The starting design was a 65-residue minibinder against the toxin component of a putative toxin-antitoxin system. Its second and third helices lay across a largely hydrophobic patch of the target's strands, and the loop between them reached a positively charged edge.

Target sequence: MIELNTEKTRKKIRTIIAHYERMTGSRDPIRIAKFAGIGVVICQLGELSGFYKLIKRKKWIFINEDLMDSDMFRVVVAHELGHAFLHRTKECAFIKNHTLLLNSWVEREANMFAAELLIPDCNQYQVVYPKELLDIKNKF

Starting binder: NKPEIYKKFAKKAREIKKQYGKSSSLYKFIIEVLGEFADDNDEDFTEEEIKVFIKVIVRVYSEEQ

Folding the sequences together gives this model.
Amino acid sequence: MIELNTEKTRKKIRTIIAHYERMTGSRDPIRIAKFAGIGVVICQLGELSGFYKLIKRKKWIFINEDLMDSDMFRVVVAHELGHAFLHRTKECAFIKNHTLLLNSWVEREANMFAAELLIPDCNQYQVVYPKELLDIKNKF
Amino acid sequence: NKPEIYKKFAKKAREIKKQYGKSSSLYKFIIEVLGEFADDNDEDFTEEEIKVFIKVIVRVYSEEQ
């Protein structure tokens, strides 16, 4: 069950990335966000690294400005961009009503998006740096 | 001189904080305040307005007592 859902999600992610790479000429998550009409806000977020929110009819991703000098900056942007593409308004509204629910699936999908976007396809078993796309879910 | 919208936003954030108390995470608090304020206003927000909104939310969330 879980493996079937993961493969379906991976295929969806690859389709999205291929589309925007073709349209923008880039795998840079900020360039993709701008092309897709997704707002990018860099500001102080306290202890949060970033988050995604649909506000009215526009998708926004928010990144903590403390990360700008860090190798983690692009990773967090890509993670939040994953939420923007994979996790719709209905899910955000539903999550608000059931905030105690496990977010691991939602966060895992965002991590998969970031990994597919940022890590080259040439050798999935080779670690470029960092060795794994870091355990991003442990940073929230 | 702050625009009137920011004073209105700060008031809303403090009202929501009273309802939810300190048990909510910062993420959940941000989502709730932004969502409710967006529902109360018909106009789309600019990037600059949203930056100020986040600053206000973080400040209100961090206030003790």

Nothing here was measured experimentally: structures and binding effects alike are computational predictions.

## Candidate 1

I31L, A38L and I54M changed binder residues that respectively touched target F51 and K53, made a backbone hydrogen bond to target K56, and rested against target C43 and F62. Predicted binding was essentially unchanged, so the starting design remained the current lead. M54 gained target F51 while L31 lost it, and L38 took over target I55 from binder F45. These trades may have cancelled out.

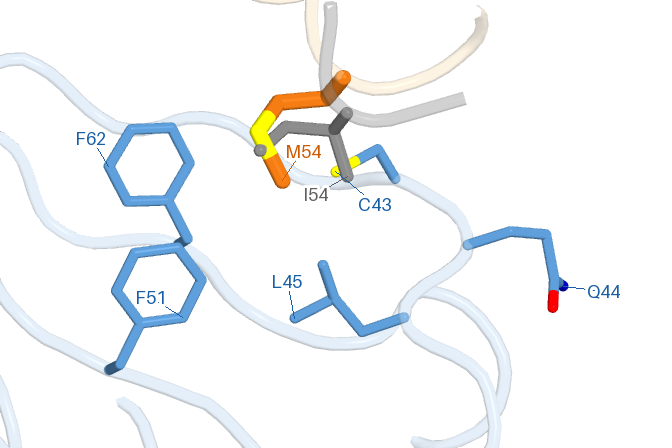
I54M beside target C43, F51 and F62, with the old side chain gray, the new one orange and target residues blue. Dashes in these pictures mark polar contacts in a single prediction; the text goes by what most predictions agree on, which may be fewer bonds.

## Candidate 2

L26D, I30P and E32Q replaced the binder's contacts with target L48 and F51 and its salt bridge to target K96. The set was predicted to weaken binding. P30 reached both hydrophobic residues, but binder Y27 lost them, and neither D26 nor Q32 found a stable partner. Proline may have distorted the helix, and aspartate is a poor match for leucine.

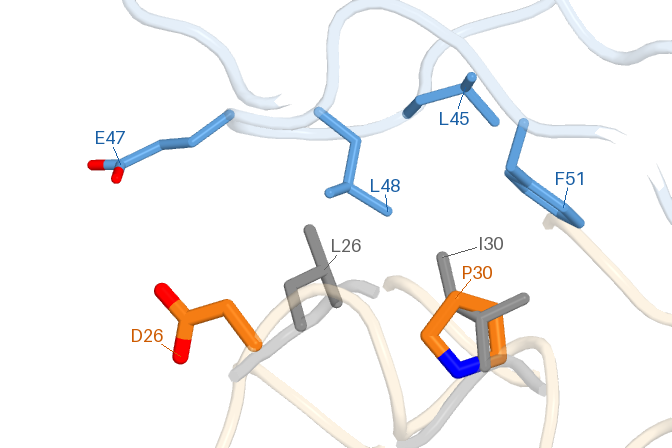
I30P and L26D near target L48 and F51.

## Candidate 3

Y27F removed a hydroxyl from the ring lying against target L48 and F51, while D42Y and E43Y replaced loop acids that grazed target K56. Binding was predicted to weaken. F27 kept its partners and the tyrosines stayed peripheral, but binder A38 lost its hydrogen bond to target K56. Removing negative charge near that lysine may have contributed.

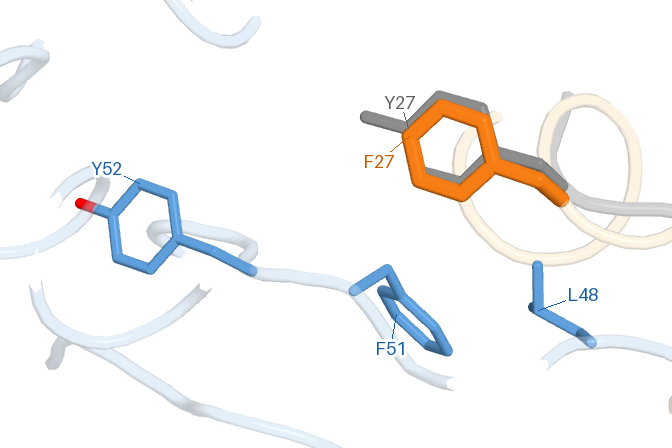
Y27F with target L48, F51 and Y52.

## Candidate 4

This candidate combined K28R, D44Y, I50A and I54L. Binder K28 had no lasting contact, D44 paired with target R57, I50 met target W60 and F62, and I54 met target C43 and F62. The mutations were predicted to weaken binding severely, and no reliable bound arrangement emerged. Lost hydrophobic bulk and a lost charge pair are both plausible causes.

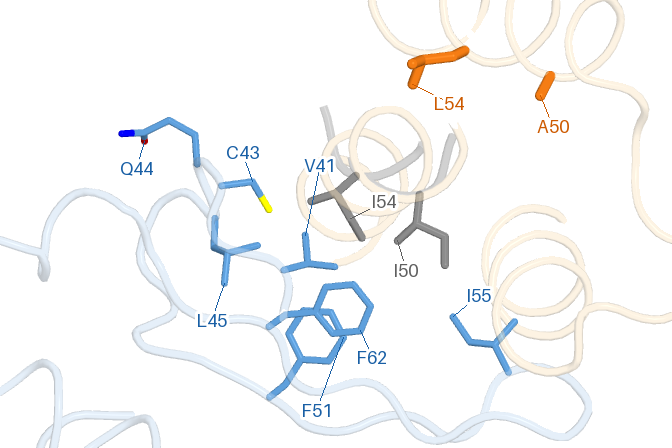
I54L and I50A, overlaid on the earlier design's pose, near target C43, I55 and F62.

## Candidate 5

I50F alone enlarged the side chain facing target W60 and F62. It was predicted to strengthen binding and became the current lead. The ring kept both partners and added target V41 and I55, which binder K51 and F45 respectively gave up. Phenylalanine probably filled this hydrophobic site more completely.

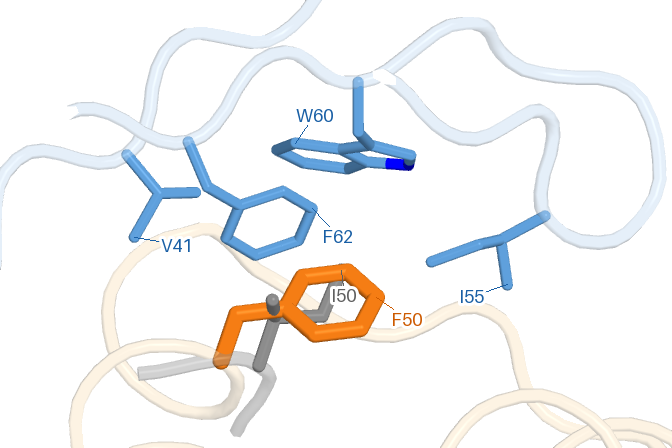
I50F among target V41, I55, W60 and F62.

## Candidate 6

Next came E32T, A38L, F45Y and I54M. In the current lead, E32 and F45 only brushed target K96 and W60, A38 touched and hydrogen-bonded to target K56, and I54 met target C43 and F62. Together they were predicted to strengthen binding, and all four were carried forward.

L38 settled against target I55, M54 added target L45, Y45 stayed marginal and T32 had no regular partner. Binder D42 formed a salt bridge to target K56 as the backbone bonds to it disappeared, and binder K51 and K55 reached target C43 and Q44. Broader packing may have helped, although A38L and I54M had also appeared in the neutral first candidate.

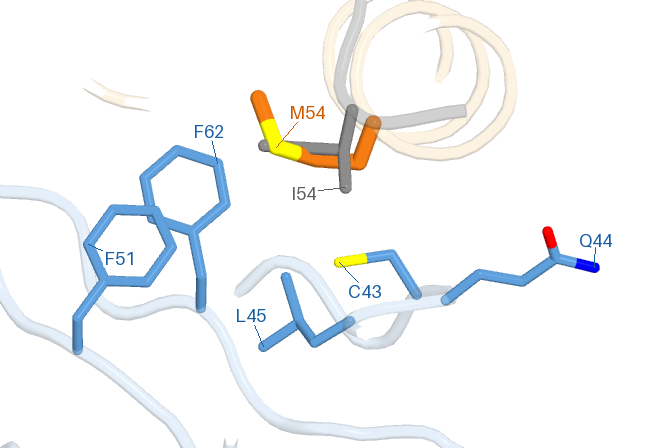
I54M beside target C43, L45 and F62.

## Candidate 7

I31V and L38I altered the residues touching target F51, K53 and I55, and F50R replaced the ring amid target V41, I55, W60 and F62. A large weakening of binding was predicted, with no dependable placement of the binder. Putting a charge into that hydrophobic site is the likeliest cause, though it was not tested alone.

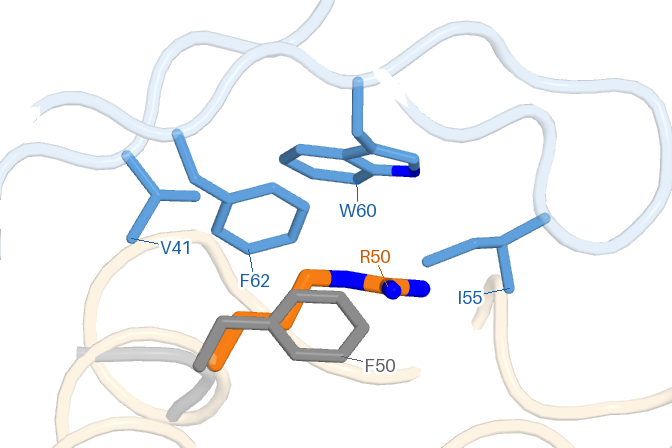
F50R with target V41, I55, W60 and F62.

## Candidate 8

E36D changed a residue with no regular contact, while Y45F and E47V changed residues that respectively skimmed and leaned on target W60. Predicted binding hardly moved, and none was kept. Contacts stayed the same, suggesting that neither the hydroxyl of binder Y45 nor the charge of binder E47 was essential.

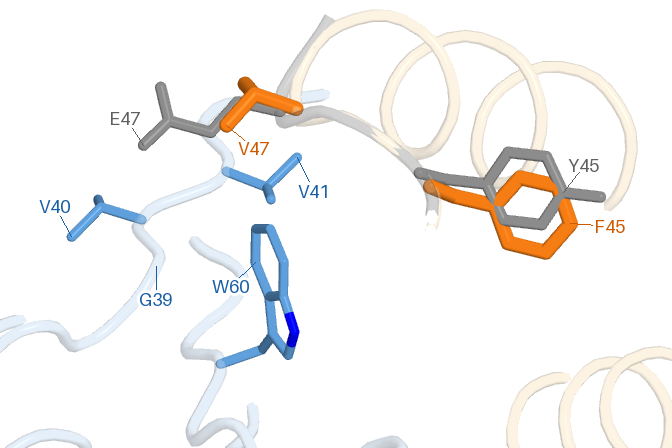
E47V and Y45F near target V41 and W60.

## Candidate 9

L34Y replaced a second-helix leucine that had no consistent target contact. This single mutation was predicted to weaken binding drastically, leaving the complex uncertain. The interface contacts don't explain it; perhaps the larger ring disturbed the binder's own packing.

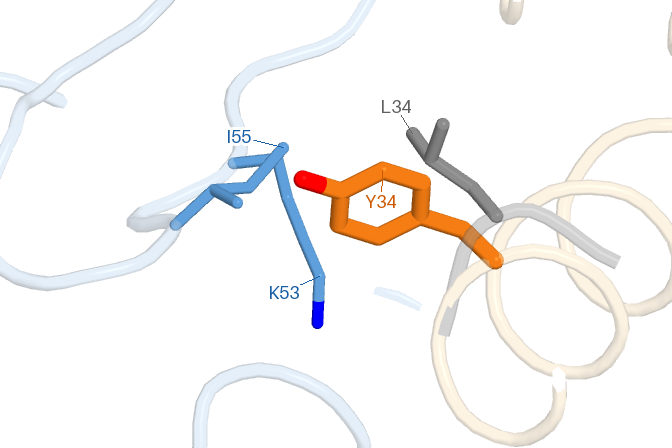
L34Y near target K53 and I55.

## Candidate 10

I31V, F50E, K51M and K55R came together. Binder I31 had touched target F51 and K53, F50 occupied the hydrophobic site, and the two lysines met target C43 and Q44. Binding was predicted to weaken sharply, and the binder could not be placed with confidence. Burying glutamate would probably be costly, though this candidate also shared I31V with the F50R variant.

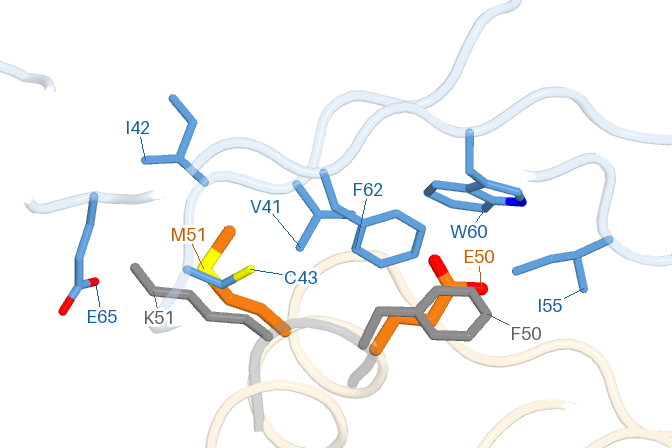
F50E and K51M, overlaid on the earlier design's pose, near target V41, C43, W60 and F62.

## Candidate 11

I31N replaced the isoleucine against target F51 and K53, G35D added a side chain where there had been no lasting contact, and E47A shortened the residue on target W60. The trio was predicted to strengthen binding and became the current lead.

Target K53 now had a hydrogen bond from binder N31, a salt bridge from D35 and packing from L34. Binder A47 still touched target W60. Giving the lysine polar partners probably helped, but no single mutation can take the credit.

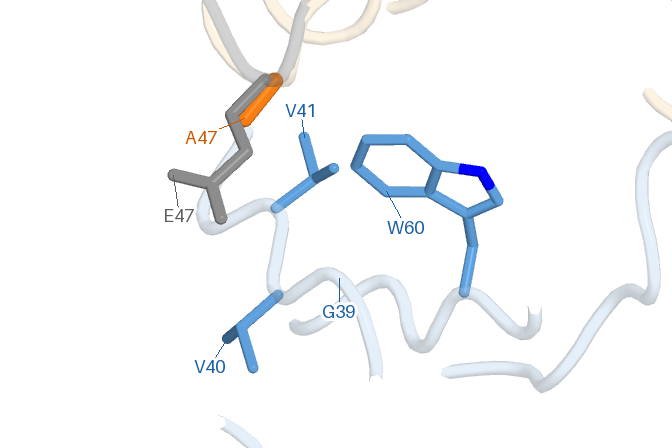
E47A beside target V41 and W60.

## Candidate 12

Y27I and I30V shrank the residues covering target L48 and F51, while A47W enlarged the one on target W60. The combination was predicted to weaken binding greatly. All three kept their partners, but binder D44 lost a salt bridge to target K56, and binder K55 and V58 left target Q44. The redistributed bulk may have shifted the binder.

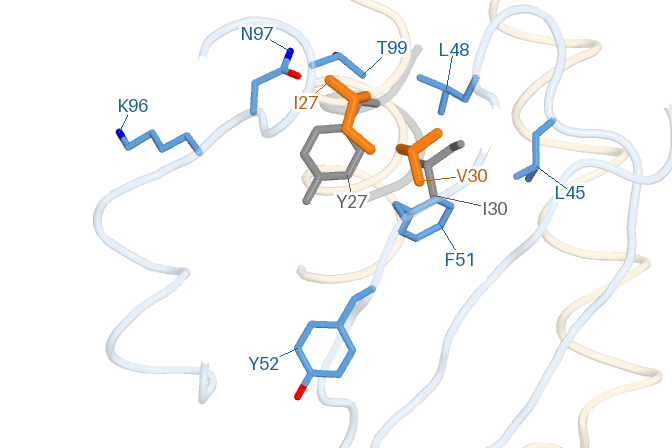
Y27I and I30V near target L48 and F51.

## Candidate 13

L26I changed the branching of a side chain resting on target E47 and L48. Binding was predicted to stay about level, so leucine was retained. I26 only grazed target L45, G46 and L48, suggesting that this edge tolerated looser hydrophobic packing.

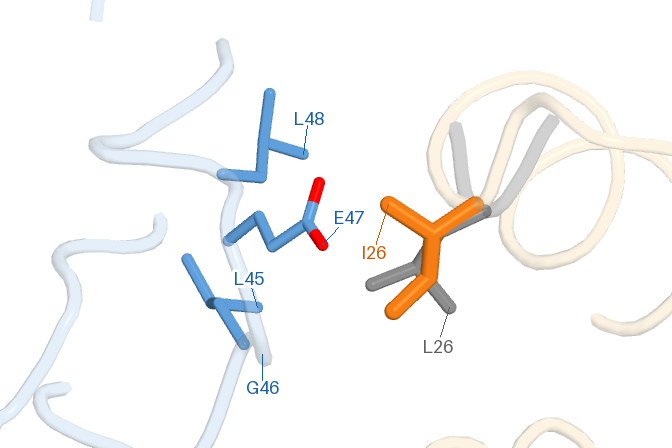
L26I alongside target L45, G46, E47 and L48.

## Candidate 14

E43Y, A47K and M54Q replaced a glutamate skimming target K56, the alanine on target W60, and the methionine against target C43, L45 and F62. They were predicted to weaken binding. Q54 kept those partners, K47 added target V41, and binder N41 regained its backbone bond to target K56. However, binder D44 lost its salt bridge and K51 left target C43. A polar amide on a hydrophobic patch, or less negative charge near the lysine, could be responsible.

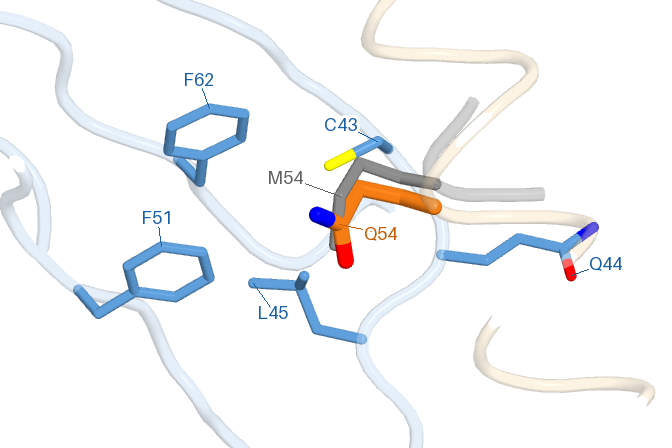
M54Q with target C43, L45 and F62.

## Candidate 15

L38M lengthened the side chain against target I55. It made no appreciable difference to predicted binding and was not adopted. M38 kept that contact and reached target K56, which gained backbone bonds from binder M38 and N41 but lost salt bridges to binder D42 and D44. The two arrangements seemed roughly equivalent.

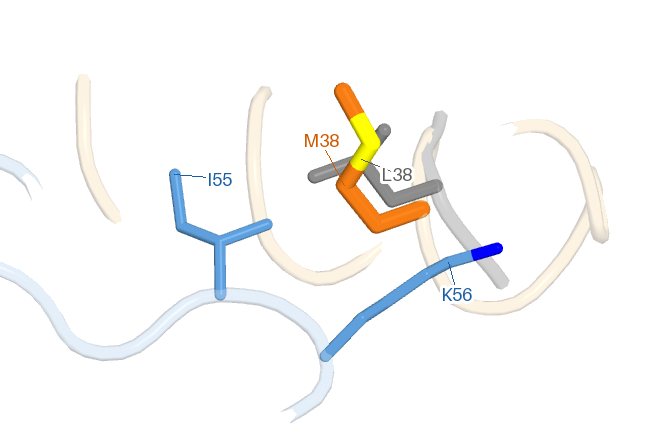
L38M beside target I55 and K56.

## Candidate 16

L26Q and L38Q replaced leucines touching target E47, L48 and I55, and E43W replaced an acid at the fringe of target K56. The prediction was for much weaker binding, without a trustworthy pose. Making two hydrophobic contacts polar may have been too costly, though the tryptophan could also have contributed.

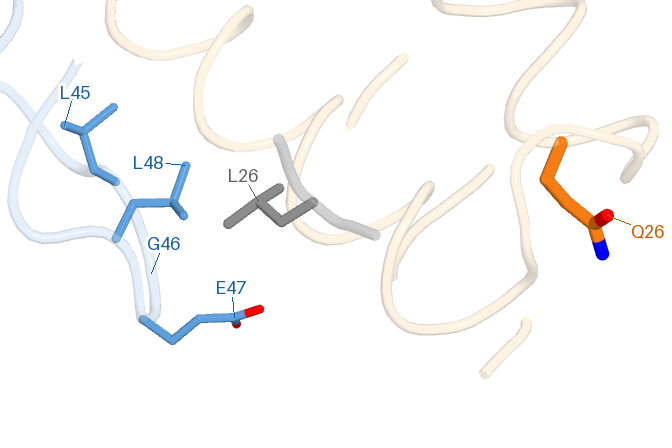
L26Q, overlaid on the earlier design's pose, near target E47 and L48.

## The resulting design

Candidate 11 was the best overall and was predicted to bind far more strongly than the start. It carried I31N, E32T, G35D, A38L, F45Y, E47A, I50F and I54M.

Final binder: NKPEIYKKFAKKAREIKKQYGKSSSLYKFINTVLDEFLDDNDEDYTAEEFKVFMKVIVRVYSEEQ

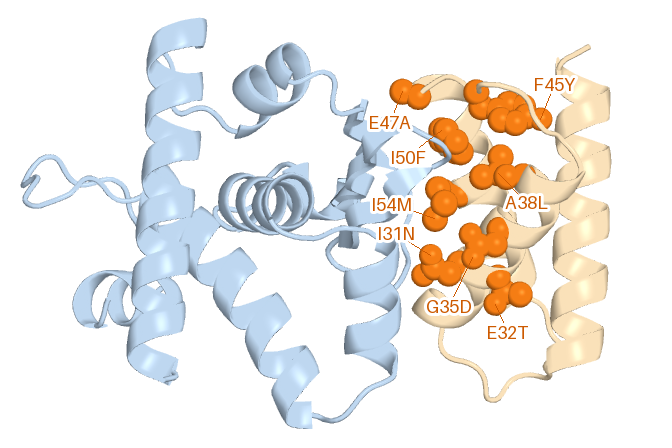
The final complex, with the target pale blue, the binder pale orange and side chains that differ from the start as orange spheres.

The predictions favored a hydrophobic center, with phenylalanine at binder position 50 against target V41, I55, W60 and F62; this was the only gain traced to one mutation. Around it they favored nonpolar side chains at binder position 54 for target C43, L45 and F62, and at 38 for target I55, with binder L26, Y27 and I30 covering target L48 and F51. At the rim they favored polar partners for lysines: binder N31 and D35 for target K53, and loop acids for target K56.

The predictions argued against tyrosine at binder position 34. On the less certain evidence of combined mutations, they also disfavored a charged or tiny residue at 50, polar residues at 26, 38 or 54, proline in the second helix, and aromatic replacements for the loop acids.